# Designing a minibinder for a Eubacteriales phosphohydrolase

The site on this Eubacteriales phosphohydrolase poses a mixed chemical problem. Acidic side chains, a lysine, aromatic and aliphatic groups, and exposed loop backbone all lie close together. A binder has to cover the nonpolar surface while compensating the polar groups for the water it displaces.

The target sequence: MSPLNDPREALRRALQYDAGDPKRIQHLIMVYAFAEMIADGEHLPDAQRRVLLTAAALHDIGIHNAQLHYGSSAGKYQELEGPPVVCQLLADWPKDFVEEVCDLVARHHTYTGVDRLTLRILIEADFLVNAYEEGLSEEAVQAGREKLFTTATGKRLLQMLYAV

The starting design, a helical minibinder of 87 residues: MKKSEREIRVEENRKAEKEAKKKAAKIVEKEGVNLEDEEEKKLFKKYFAAVYVEDVMENGYEGLFENVIKEAEEIVKEIKEYKKEKQ

This is the structural model for those sequences.
Amino acid sequence: MSPLNDPREALRRALQYDAGDPKRIQHLIMVYAFAEMIADGEHLPDAQRRVLLTAAALHDIGIHNAQLHYGSSAGKYQELEGPPVVCQLLADWPKDFVEEVCDLVARHHTYTGVDRLTLRILIEADFLVNAYEEGLSEEAVQAGREKLFTTATGKRLLQMLYAV
Amino acid sequence: MKKSEREIRVEENRKAEKEAKKKAAKIVEKEGVNLEDEEEKKLFKKYFAAVYVEDVMENGYEGLFENVIKEAEEIVKEIKEYKKEKQ
């Protein structure tokens, strides 16, 4: 059975790429899990779900090259460096599918002009993890809820995790 | 007992936030915000948190509080607009 378009295969490849970086690996797994929970709670169609979860698995794949090439892992450099690595890691996958994944990876730190549910869910899932990792204040979590969250499932998870 | 990597990161972020908020407080007070007034103090905390999220939107999660002056100017603007609407 071919693993093509299987988000779990993308996750496995991401973990191999980040081998030796347990913080990054745990971050990816957690974002993937939250993206899956939100996608299912919002009843995302299977085709969009596959794109979203593949993007979730690969969304930070540009961090190392951003640090290496620009001396910074700021979001704009990650968005530049991520898509080439996605294309490399998924070279054996359908081109149109990979282009959709690259589009999400290129935009996951671009919080304005969010025009599709897949990008919204990825942003929400990433915030759920980062709020813990960065120890965001209650006020910052509430501001993030107001500015970044639109899905009912994402808001429910945020309330559950941070008692907001 | 050793602190986890996360605990260290959170402590660094709390310290950076405290320093940035302290600088922002001085700026807003010079612009006429009264942080002894409980309503204005609550607004300051709310808008400081909102500007932090805007900084994340612009710079990502790793560049916290790099634009303290910009953050304070936005906070002053929001508080002045709120007070205008209440008059």

Nothing here is measured in a laboratory; structures and outcomes alike are computed predictions. Each candidate is made from the running best, initially the starting design, and compared with it.

## Candidate 1

Q: The binder's R6, in helix 1, rests on target Y132 and hydrogen-bonds to its backbone. Its V53, in helix 2, lies against target A143 and G144. What do R6L and V53S do together?

A: They are predicted to destabilize the complex greatly and are discarded. No reliable binding geometry emerges. Leucine lacks arginine's hydrogen-bond donors and serine offers less nonpolar surface than valine, so either could be responsible.

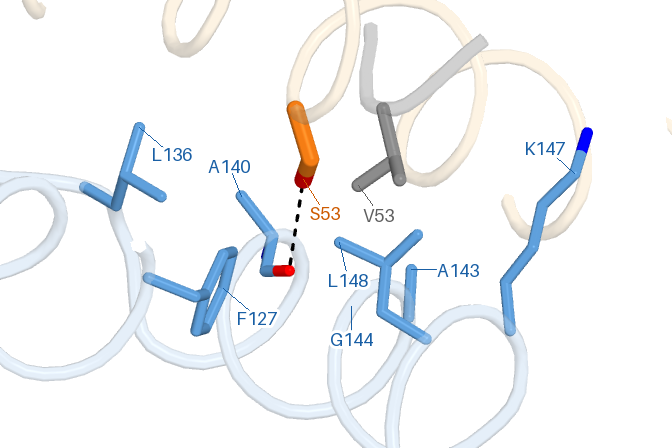
V53S near target F127, A140, A143 and G144, with the old side chain gray, the new one orange and target residues blue. The close-ups each come from a single predicted structure, whose polar contacts are dashed; only those that persist from model to model count as bonds in the text.

## Candidate 2

Q: R14, in binder helix 1, hydrogen-bonds to the backbone of target G135. What follows from R14I?

A: Predicted affinity falls, and R14 stays. The binder's placement becomes uncertain, plausibly because a short, branched hydrocarbon cannot supply the hydrogen bond to this target loop.

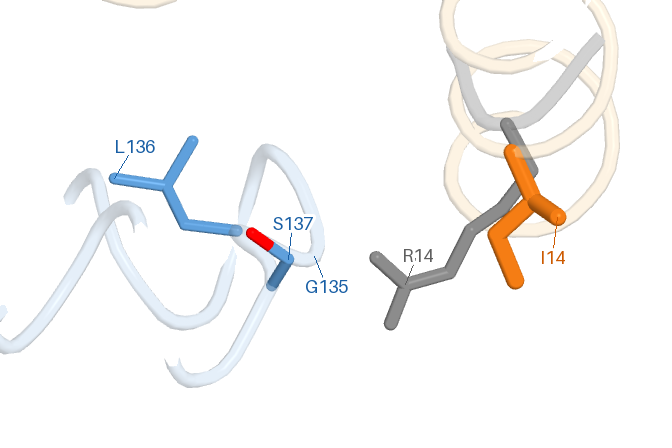
R14I beside target G135, L136 and S137.

## Candidate 3

Q: M57, in binder helix 2, contacts target Y111 and L148, while the binder's loop residue E62 grazes target S73. How does M57R with E62A fare?

A: Predicted affinity is about the same, and neither is kept. R57 lies against target Y111, hydrogen-bonds to it and forms a salt bridge with D126. A62 has no lasting contact, and binder Y52 leaves target A140. The new polar interactions may offset the lost packing.

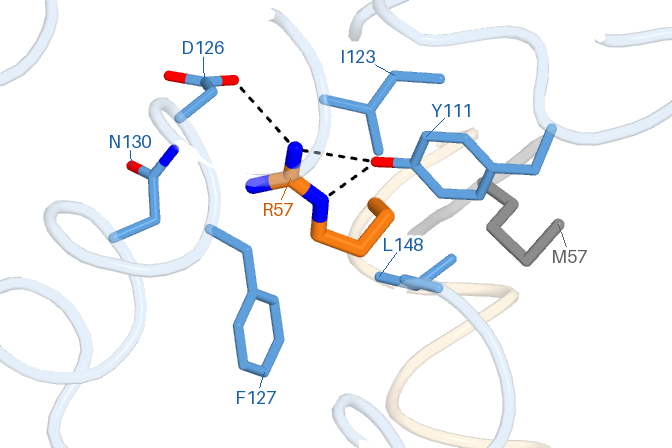
M57R among target Y111, D126, F127 and L148.

## Candidate 4

Q: Binder R6 engages target Y132, and E54, in binder helix 2, forms a salt bridge with target K147. What happens with R6V and E54R?

A: Predicted affinity falls sharply, and both are dropped. There is no dependable structure to inspect. Valine cannot make R6's hydrogen bond, and R54 would face a positively charged lysine, but the two likely costs cannot be separated.

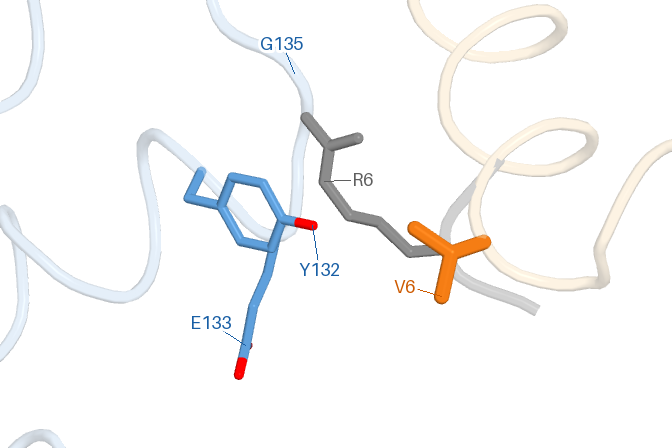
R6V near target Y132, E133 and G135.

## Candidate 5

Q: V10, in binder helix 1, sits against target G135. What is the effect of V10D?

A: The substitution is predicted to destabilize the complex severely and is rejected. Although the binding geometry is unresolved, a reasonable inference is that a carboxylate is unwelcome near target E133, E134 and the surrounding backbone carbonyls.

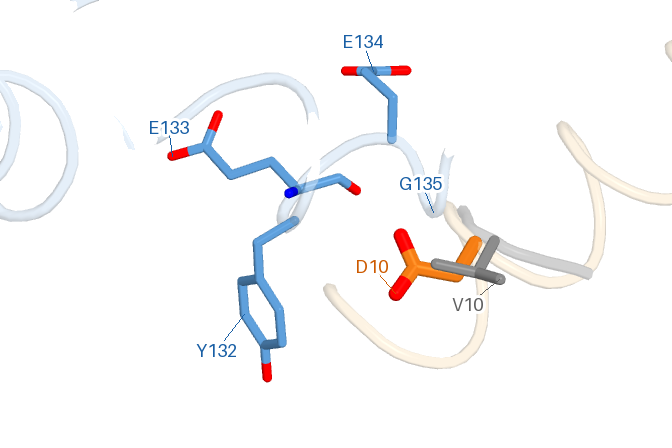
V10D beside target Y132, E133, E134 and G135.

## Candidate 6

Q: The binder's loop residue Y61 leans on target N130 and E134, while its L64, in helix 3, has no persistent target contact. What do Y61E and L64M change?

A: Predicted stability hardly moves, and the running best stands. Neither new residue holds on to the target. Binder E62 gains packing and a hydrogen bond with target S72, while binder Y52 loses target A140. The ring at 61 seems dispensable, perhaps because its neighbour compensates.

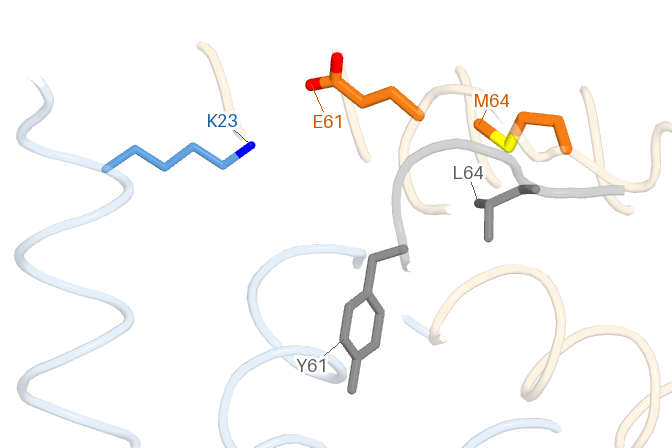
Y61E and L64M, shown with target K23.

## Candidate 7

Q: A49, in binder helix 2, touches target E139, and binder E62 brushes target S73. What comes of A49L with E62S?

A: The pair leaves predicted affinity level and is set aside. L49 still touches target E139. Binder E54 and V56 gain contacts with target Y111 and E134 respectively, while binder Y52 and V53 lose target A140 and A143. Packing appears to be redistributed without net benefit.

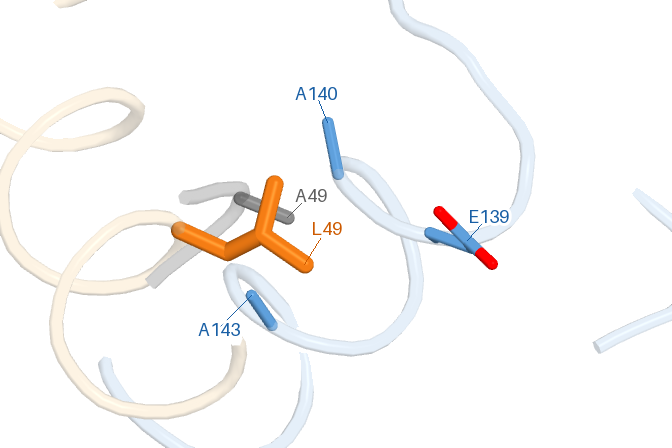
A49L next to target E139, A140 and A143.

## Candidate 8

Q: Binder R14 bonds to the target's G135 backbone, and binder E62 just reaches target S73. How do R14F and E62M perform?

A: They are predicted to destabilize the complex and are not retained. The resulting arrangement is too uncertain to read. Phenylalanine, like isoleucine, has no side-chain donor, and earlier pairs altering position 62 are neutral, so R14F is the likelier cause.

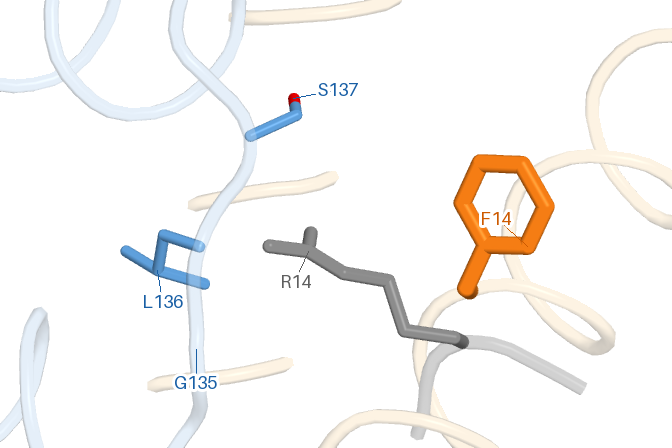
R14F alongside target G135, L136 and S137.

## Candidate 9

Q: E62D shortens the binder loop side chain that skims target S73 and preserves its charge. Does predicted affinity respond?

A: It stays essentially unchanged, so E62 remains. D62 finds no steady partner on the target, suggesting that the glancing contact contributes little.

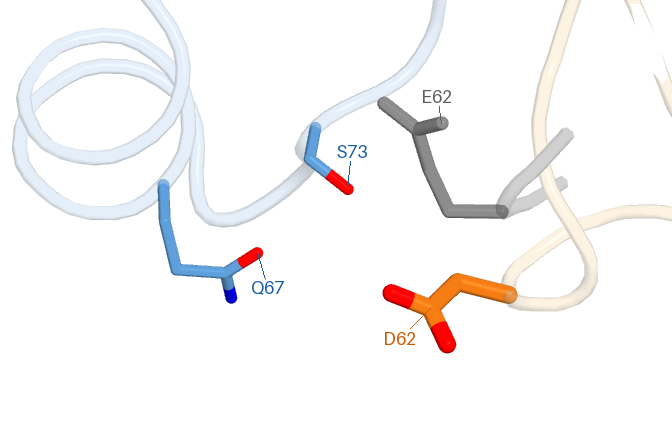
E62D with target Q67 and S73.

## Candidate 10

Q: R9, in binder helix 1, lies against target E134 in a salt bridge, while binder L64 has no regular target partner. What results from R9Y and L64I?

A: The complex is predicted to be about as stable as before, and neither is adopted. Y9 contacts and hydrogen-bonds to target E134, I64 remains unengaged, and binder E17 gains a hydrogen bond to target S137. A neutral donor can apparently stand in for the salt bridge.

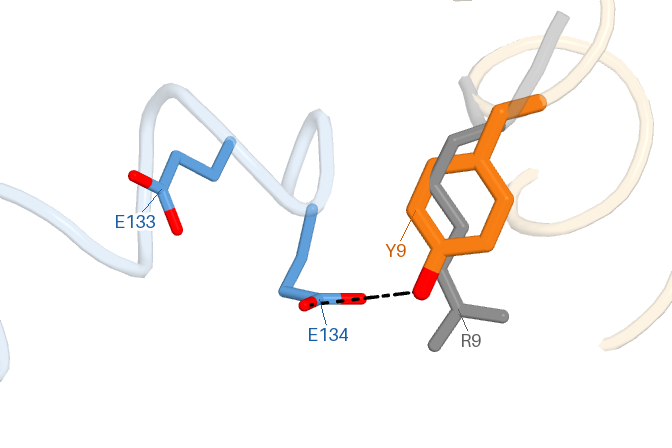
R9Y beside target E133 and E134.

## Candidate 11

Q: Binder R6 contacts target Y132 and bonds to its backbone. What does R6L do alone?

A: Predicted affinity falls, and arginine stays. L6 rests on target Y132 and E133 without the hydrogen bond. That loss seems to outweigh new links from binder R14, E17 and K21 to the target's L136 backbone, S137 and E139, respectively. The steeper fall in candidate 1 suggests that V53S adds its own penalty there.

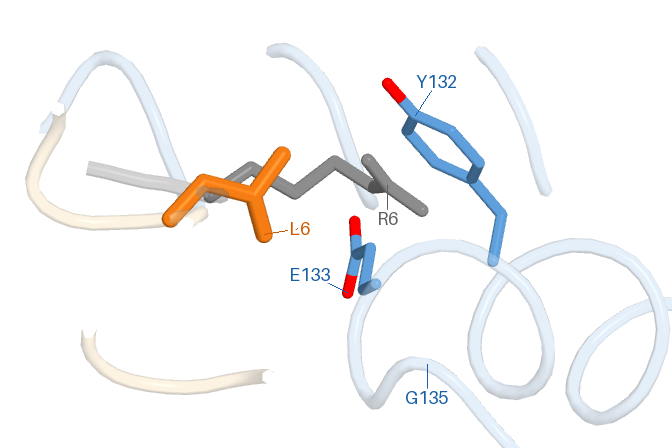
R6L near target Y132, E133 and G135.

## Candidate 12

Q: N13, in binder helix 1, hydrogen-bonds to both the backbone and the side chain of target E134. How does N13H compare?

A: There is no appreciable change in predicted affinity, and N13 is retained. H13 reproduces those bonds, and binder R9 adds one to the target's E133 backbone. The imidazole apparently does the same job as the amide.

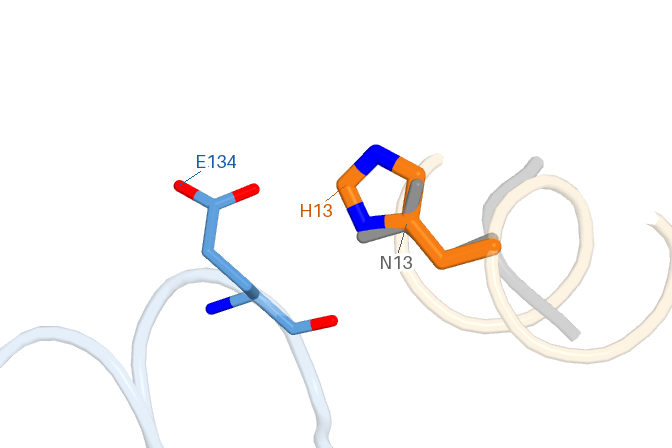
N13H next to target E134.

## Candidate 13

Q: A50, in binder helix 2, makes only faint contact with target A143 and K147. What follows from A50E?

A: It is predicted to stabilize the complex and enters the running best. E50 settles against target K147, and binder E17 gains a hydrogen bond to target S137. Greater reach and opposite charge probably suit the lysine, although no salt bridge is seen.

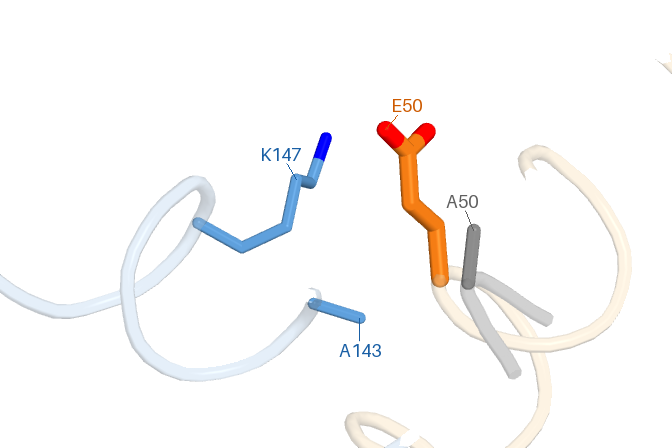
A50E beside target A143 and K147.

## Candidate 14

Q: In the running best, binder R9 pairs with target E134 but also sits near the positive target K23. E58, in binder helix 2, shares a backbone-to-backbone hydrogen bond with target G75. What do R9N and E58A do?

A: Predicted affinity rises, and both are carried forward. N9 hydrogen-bonds to target E134 and the E133 backbone. A58 keeps the bond to target G75 and now touches Y111. The new contacts or relief of repulsion may help, though R9Y also removes the charge in a candidate showing no gain. Neither substitution can be credited alone.

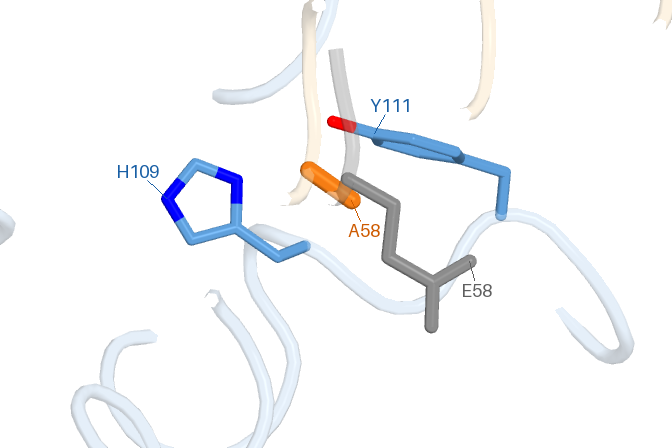
E58A near target H109 and Y111.

## Candidate 15

Q: In binder helix 2, Y52 now touches target A140, and V53 nestles among target F127, A140, A143 and G144. What is the effect of Y52K with V53A?

A: Predicted affinity falls steeply, and both are discarded. K52 has no stable contact, and A53 reaches only target A143. Packing shifts nearby, and binder M57 and A58 lose a hydrogen bond and a contact, respectively, with target Y111. Together the substitutions probably leave the nonpolar patch poorly covered.

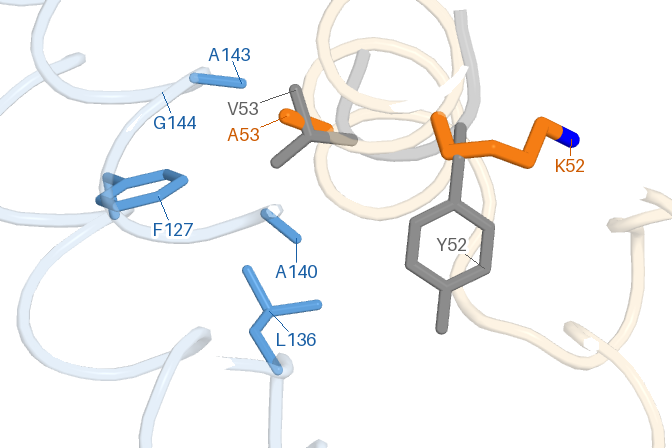
V53A and Y52K among target F127, L136, A140, A143 and G144.

## Candidate 16

Q: Binder V10 lies on target G135, and binder Y52 on target A140. How does V10R with Y52F fare?

A: The pair is predicted to stabilize the complex and joins the running best. R10 contacts target Y132 and G135 and bonds to the Y132 backbone, while F52 keeps target A140. Binder E17 gains a bond to the target's S137 backbone. Meanwhile, binder R6 and N9 lose their bonds to target Y132 and E134, and binder N59 leaves target A74. R10 appears to take over R6's role, though removing the hydroxyl at 52 may also contribute.

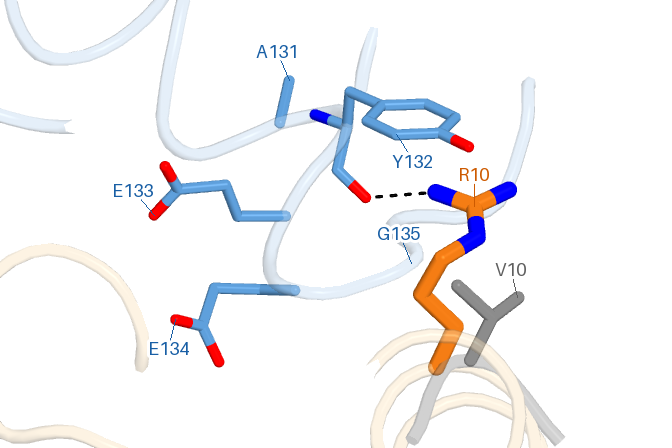
V10R alongside target Y132, E133, E134 and G135.

## Candidate 17

Q: Binder R10 engages target Y132 and G135, while binder A58 bonds to target G75 and touches Y111. What happens with R10K and A58K?

A: Predicted affinity falls, so neither is kept. K10 still bonds to the target's Y132 backbone, but its packing moves from Y132 to E133. K58 retains target G75 and trades the Y111 contact for a bond to the H109 backbone. Binder E17 loses the target's S137 backbone. Reduced packing against either tyrosine could explain the result.

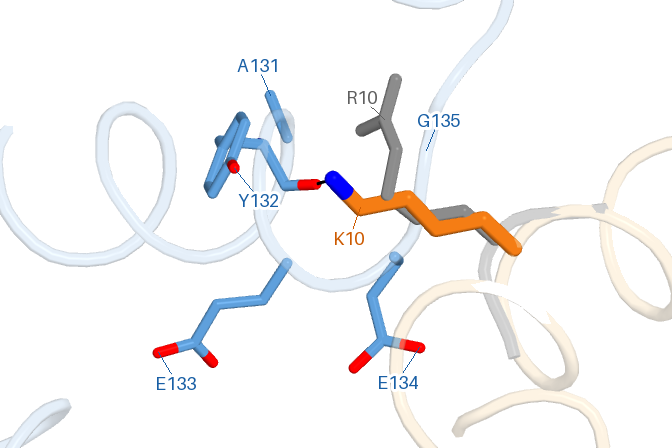
R10K near target Y132, E133 and G135.

## Candidate 18

Q: Binder M57 now contacts target Y111, F127, N130, E134 and L136, and its backbone hydrogen-bonds to target H109 and Y111. What does M57L do?

A: It is predicted to destabilize the complex, and methionine stays. L57 touches only target Y111 and F127, without the backbone bonds. Binder V53 and A58 lose target G144 and Y111, although binder E54 gains a salt bridge to target K147. Since arginine is tolerated in candidate 3, length and flexibility may matter more here than hydrophobicity alone.

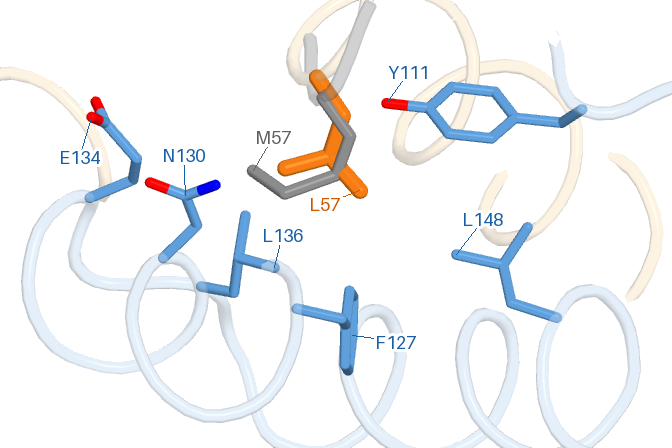
M57L among target Y111, F127, N130, E134 and L136.

## The resulting design and what the target favors

The overall best is candidate 16, which carries R9N, V10R, A50E, Y52F and E58A. Its predicted affinity is far above that of the starting design, and its interface is modelled with confidence.

Its sequence: MKKSEREINREENRKAEKEAKKKAAKIVEKEGVNLEDEEEKKLFKKYFAEVFVEDVMANGYEGLFENVIKEAEEIVKEIKEYKKEKQ

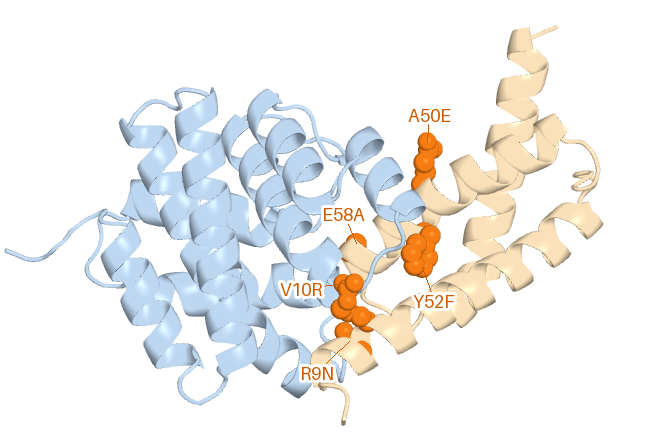
The whole final complex, with the target pale blue, the binder pale orange and side chains that differ from the start as orange spheres.

On binder helix 1, the predictions favor side chains that hydrogen-bond to the target backbone from Y132 to S137: arginine at 10 and 14, donors such as asparagine at 9 and 13, and glutamate at 17. They disfavor aspartate at 10 and nonpolar replacements for an arginine that holds this backbone, as at 6 and 14 in the starting design.

On binder helix 2, they favor glutamates at 50 and 54 facing target K147, an aromatic ring at 52 and valine at 53 over the patch around target A140, and a long, flexible residue at 57 with alanine at 58 against target Y111. Leucine at 57 is best avoided. So, on the evidence of paired substitutions, are smaller residues at 53, lysine at 10, and positive charges at 52, 54 or 58. Binder positions 49, 61, 62 and 64 appear more tolerant, so the predictions point first to satisfying the target's exposed backbone and covering the nonpolar surface beside it.